# Reshaping a nanobody against RraB

The target was RraB, an inhibitor of ribonuclease E, from Alphaproteobacteria. The binding site spanned strands and neighbouring loops and helices, mixing aromatic side chains with many acidic ones.

Target sequence: MTTPAGSLPDYPDDEDGKALRNIALSGSDMSRPMVVDFAIDASSKSIALACLAAIEDAGFEGQLYQDEDDQRWAVYVAIRMIAEYDGIMRTQKILGELVADHGGTPDGWGTFGNVDGAQ

Starting nanobody: QVQLVESGGGLVQAGDSLRLACAASGINSKRYVMGWFRQAPGKEREYIARIIGGVDATYYADSVKGRYTISRDNAKNTAYLQMNSLKPEDTANYYCAARRPPHRSLKPYNLIYWGQGTQVTVSS

Structure prediction before any mutation:
Amino acid sequence: MTTPAGSLPDYPDDEDGKALRNIALSGSDMSRPMVVDFAIDASSKSIALACLAAIEDAGFEGQLYQDEDDQRWAVYVAIRMIAEYDGIMRTQKILGELVADHGGTPDGWGTFGNVDGAQ
Amino acid sequence: QVQLVESGGGLVQAGDSLRLACAASGINSKRYVMGWFRQAPGKEREYIARIIGGVDATYYADSVKGRYTISRDNAKNTAYLQMNSLKPEDTANYYCAARRPPHRSLKPYNLIYWGQGTQVTVSS
């Protein structure tokens, strides 16, 4: 593995770990907070609205989104956090638990990072 | 090939407004998360706003909330940043960025496209 000299965490080899590795290799400071967008999938607007209400009741900042290609709905949740693997997995679990009874499911996350992105 | 080209920067007085534009090519910007960053001399790049397509879900950093508005014009494939009540501390090089949204089978390995920047200078 050709990562920078030993300073990067040894991220797991799953999709979340690969994303974190790419964020770190692109120049983000993984010890500092960044704004992370988490997605919740919903099959209908009524499900998305229920998910959004549950997320907002728990104190998170969420917004509705409808995909124009397949007409499915999502709730995006913006969280300023240190993007460590355990924190990302825990956050997805918390959001998933908040929305499960409403028919929502976690559907990934993304970020612009917190420093100048290397190409 | 993807390009993001910022425009609309310039020299203004404290209290003035400016609107920045980020013209995209090589991607359909409404299917991307479009964001704005700024970098003042000697400081790290600061995340200030982003818009996710569809119903235009927005996020703002506390430093600009209430003064800046992000928007887009799908017909022009362009994202905008409206900056009101400008202060000298808003002086910076402003950068547009684009990434894929995090949902569905498009879970990204966080590939980000960056513009070249446009300078905003606010004098007192």

All structures and outcomes here were computed predictions, untested by experiment. Numbering is sequential along each chain rather than by an antibody scheme, and residues belong to the binder unless labelled as the target's. Each round modified the best design so far, called the parent sequence.

## Round 1: R99→Y and I112→W

This change seemed to hurt predicted binding. In CDR3, tyrosine kept R99's packing but replaced its salt bridge to target D37 with a hydrogen bond. W112 added contact with target I23, which perhaps could not repay the lost charge pairing.

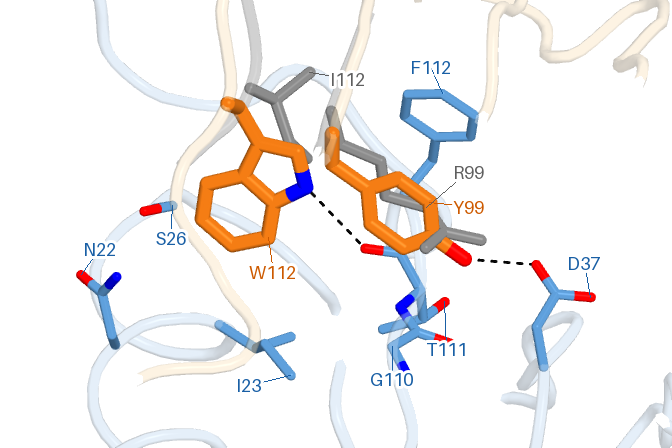
R99→Y and I112→W near target I23, D37 and F112, with old side chains gray, new ones orange and target residues blue. In every panel, a dashed line is a polar contact in that particular model; a bond that most other predictions lack is treated as absent in the text.

## Round 2: R31→S and H103→K

The variant showed better predicted binding and became the parent sequence. In CDR3, H103 had hydrogen-bonded to target D67, whereas lysine formed salt bridges with target D67 and D70. That pairing may have outweighed CDR1's lost bridges, from R31 to target D69 and K30 to target E68.

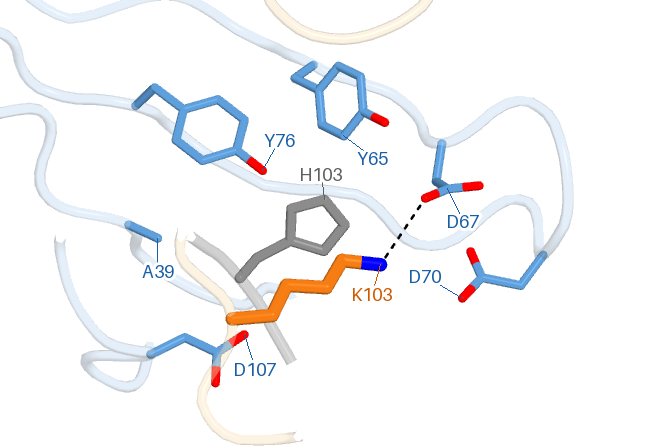
H103→K near target D67 and D70.

## Round 3: I52→D and K103→R

The variant's modelled affinity probably sank below the parent sequence's. In CDR2, aspartate gave up I52's packing against target Y65 and Y76, a surface likely unsuited to charge. R103 kept lysine's salt bridges but approached the positive target R72.

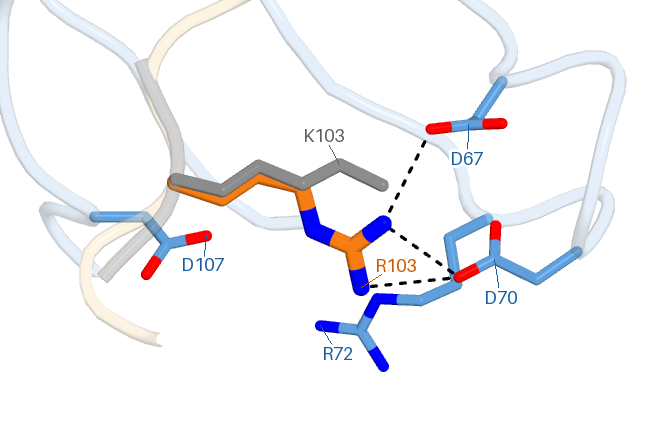
K103→R near target D67, D70 and R72.

## Round 4: I52→H, G54→E, P101→L and K103→R

With these substitutions, the binder was predicted to bind less tightly. H52 lost contact with target Y65, and E54 put negative charge beside target E68. These costs may have exceeded the gains from L101 meeting target Y76 and R103 reaching target D107.

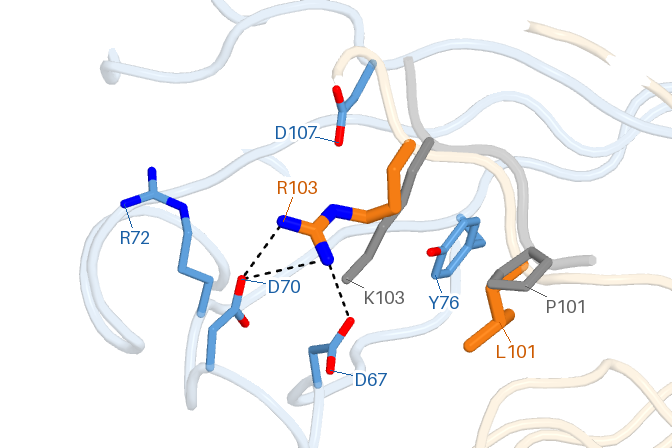
K103→R and P101→L near target D67, D70, Y76 and D107.

## Round 5: I52→R, G53→K, T58→S and P102→R

Given these substitutions, expected binding was greatly diminished. The binder could not be placed reliably, so its new contacts were unknown. I52 and P102 had both rested on target aromatic rings, where long, charged replacements plausibly fitted badly.

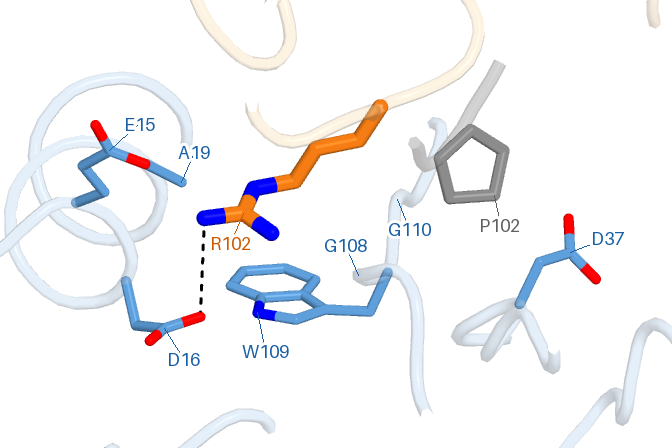
P102→R with target E15, D16, D37 and W109.

## Round 6: I52→F and V55→S

Predicted affinity stood above that of the parent sequence, and both substitutions were kept. F52 preserved packing against target Y65 and Y76 and extended it to target D37, suggesting that a nonpolar ring suited this patch. V55 had only grazed target L64, but serine met target Y65 and hydrogen-bonded to the backbone of target Q66.

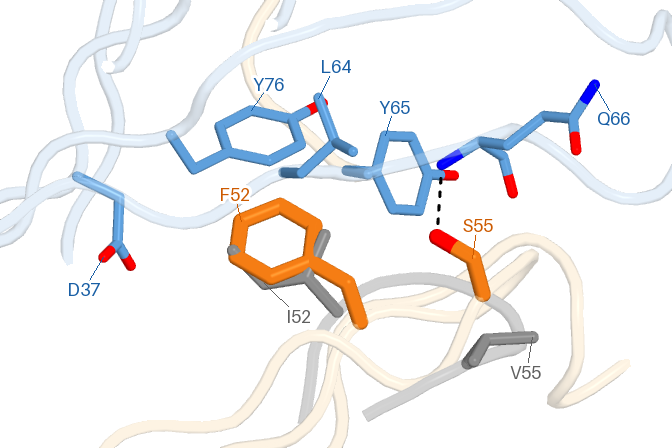
I52→F and V55→S near target D37, Y65, Q66 and Y76.

## Round 7: F52→M, G54→L, R99→Y and P101→V

This change seemed to hurt predicted binding badly. M52 lost target Y65, and Y99 again sacrificed the salt bridge to target D37, either of which could have contributed. L54 made little contact, while V101 settled against target Y76.

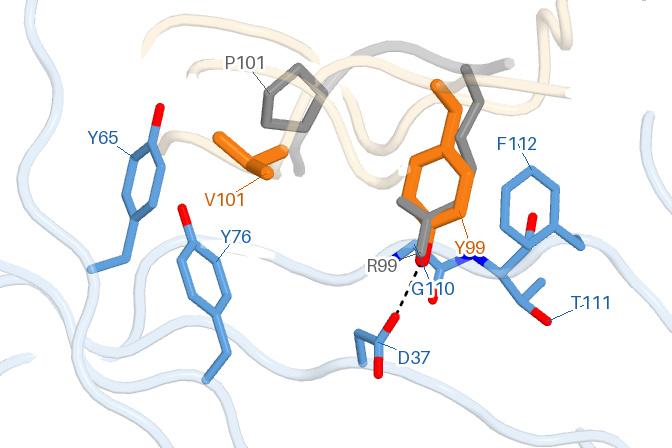
R99→Y and P101→V near target D37, Y76 and F112.

## Round 8: A57→V, P101→I, K107→Y and I112→V

The variant showed better computed binding and was carried forward. V57 added target Y65 to alanine's contact with target Q63, and I101 lay against target Y65 and Y76, where proline had hardly engaged. Y107 replaced a largely idle lysine, packing against target E15 and G108 and hydrogen-bonding to target D16 and W109. V112 stayed on target F112. Fuller packing probably helped, though no substitution was tested alone.

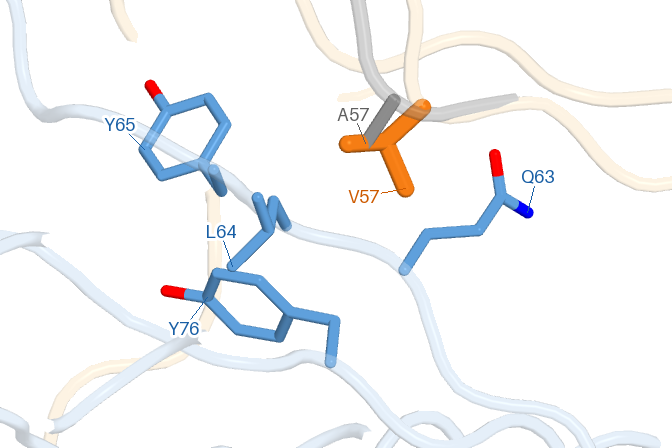
A57→V near target Q63 and Y65.

## Round 9: V57→Y and A98→W

Predicted affinity probably fell below the parent sequence's. Y57 reached target E61 and A78 but left target Y65, and T58's backbone hydrogen bond to target Q63 disappeared, suggesting that the bulk disturbed CDR2. W98, like alanine, only brushed target F112.

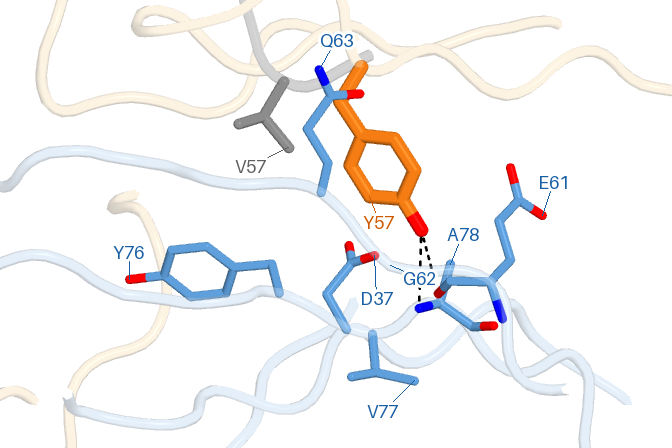
V57→Y near target E61, Q63 and A78.

## Round 10: K103→N and S105→D

With this pair, the modelled binder appeared to bind more tightly, and it became the parent sequence. N103 exchanged lysine's salt bridge to target D67 for a backbone-to-backbone hydrogen bond with target D107. Position 105 made little contact before or after. G54 gained a backbone bond to target E68, so the benefit may have come from loops settling differently.

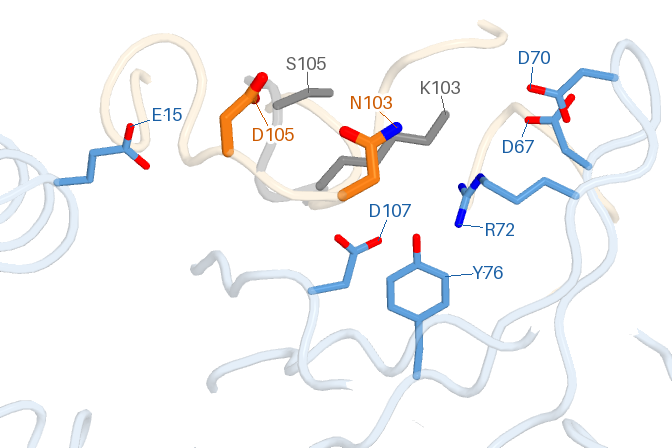
K103→N and S105→D near target D67 and D107.

## Round 11: G35→K and V57→A

Given this pair, expected binding was sharply reduced, and no dependable pose emerged. G35 in CDR1 had sat beside target F112, perhaps leaving no room for lysine. Alanine shortened a side chain that had touched target Q63 and Y65.

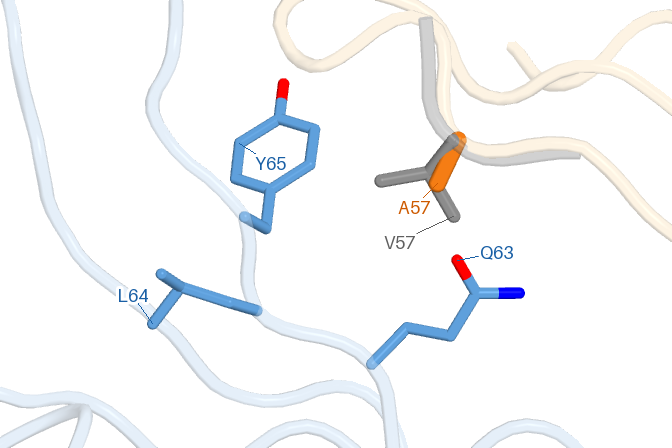
V57→A laid onto the earlier design's pose, near target Q63, L64 and Y65.

## Round 12: V57→A and I101→P

Computed affinity after these reversions stood far below that of the parent sequence. A57 lost target Y65, and P101 scarcely reached target Y76. This suggested that covering these tyrosines mattered, without separating the two positions.

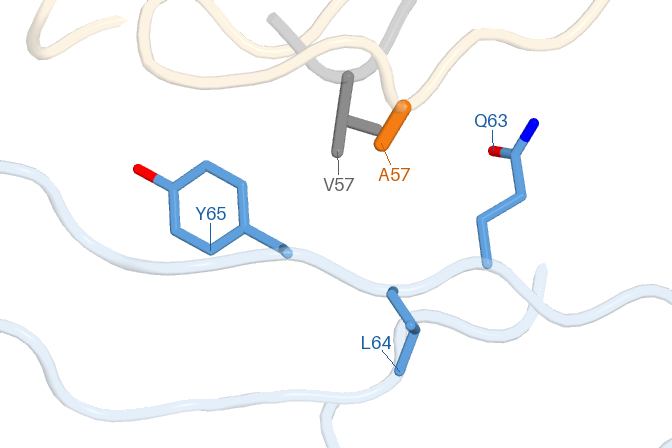
V57→A near target Q63, L64 and Y65.

## Round 13: S55→H and N103→S

This change seemed to weaken predicted binding. S103 retained the backbone bond to target D107. H55, however, lost serine's contact with target Y65, and G54's bond to target E68 vanished, making CDR2 the likelier cause.

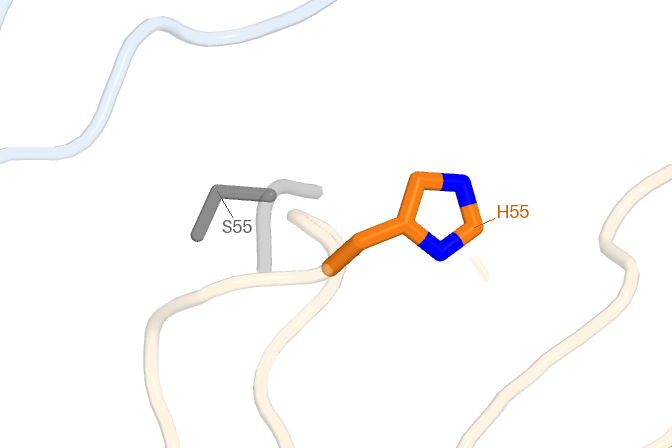
S55→H, with the old binder laid onto the new pose and no target residue close enough to draw.

## Round 14: F52→M and S55→D

The variant showed much poorer predicted binding. Both positions lost contact with target Y65, while G54 and framework R72 lost their links to target E68. Flexible methionine may have replaced the ring poorly, and aspartate may have been unwelcome near the target's acidic loop.

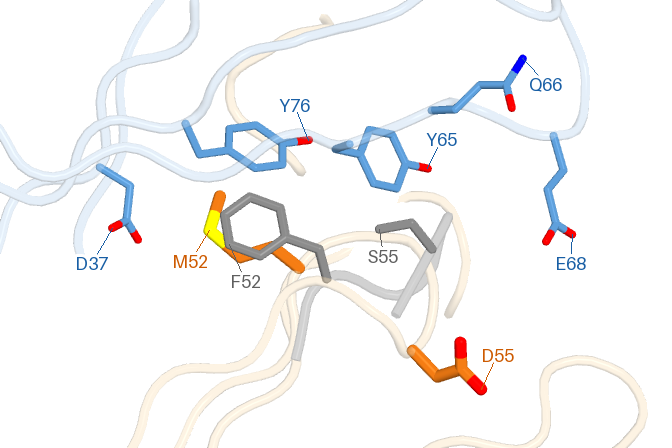
F52→M and S55→D near target Y65, E68 and Y76.

## Round 15: V57→H and N110→L

Modelled affinity probably sank far below the parent sequence's. H57 kept valine's partners and added target L64. In CDR3, N110 had hydrogen-bonded to target N22 and T111 and touched target I23, whereas leucine met only target A19. Losing that polar anchor seemed the likelier explanation.

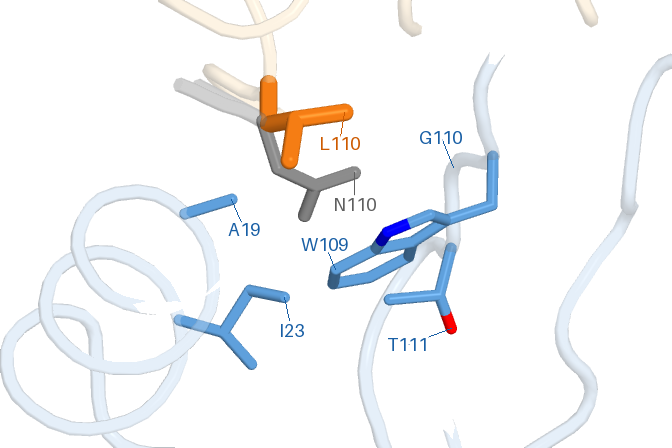
N110→L near target A19, I23 and T111.

## Round 16: G35→N, G54→F, P102→W and L106→K

With these substitutions, the binder was predicted to bind far less tightly, and its placement was uncertain. Larger side chains may have crowded G35's spot by target F112, G54's by target E68, or P102's against target Y76 and W109. Lysine also replaced a leucine nestled against target E15, D16, G108 and W109.

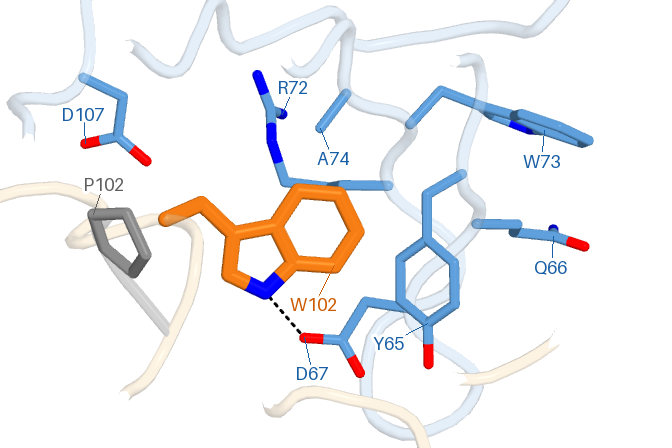
P102→W with target Y65, D67, W73 and D107.

## The resulting design

The best design came from round 10: QVQLVESGGGLVQAGDSLRLACAASGINSKSYVMGWFRQAPGKEREYIARIFGGSDVTYYADSVKGRYTISRDNAKNTAYLQMNSLKPEDTANYYCAARRIPNRDLYPYNLVYWGQGTQVTVSS

It carried R31→S, I52→F, V55→S, A57→V, P101→I, H103→N, S105→D, K107→Y and I112→V. Its interface was confidently modelled, and its predicted binding was far better than at the start. Some contacts had shifted: L106 now occupied the patch that Y107 reached in round 8.

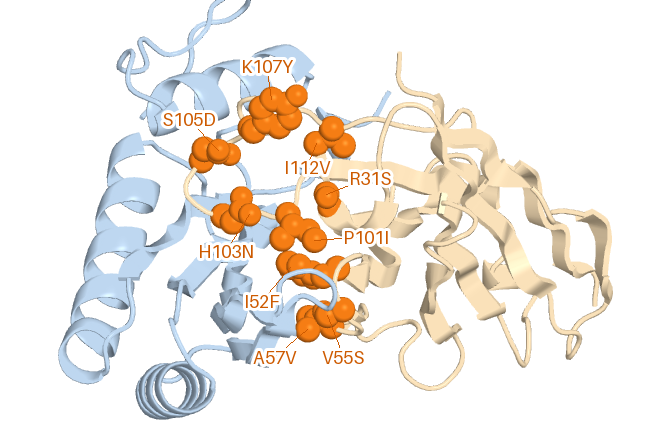
The final complex, with the target pale blue, the binder pale orange and side chains that differ from the start as orange spheres.

## What this target wants from a binder

The predictions favored close packing over target Y65 and Y76, using a nonpolar ring at binder position 52, a small polar residue at 55, branched aliphatic residues at 57 and 101, and proline at 102. The best design also kept R50 and R99 paired with target D37, polar N110 bonded to the backbone of target T111, and hydrophobic V33, F37 and V112 around target F112. Despite the site's acidity, positive charge at 103 was dispensable when backbone bonds formed to target D107 and E68.

The predictions disfavored variants with charge at 52, acids at 54 or 55, alanine or rings in place of V57, larger residues at 35 or 102, tyrosine at 99, or leucine at 110. Because substitutions always came in groups, each of these preferences remained an inference.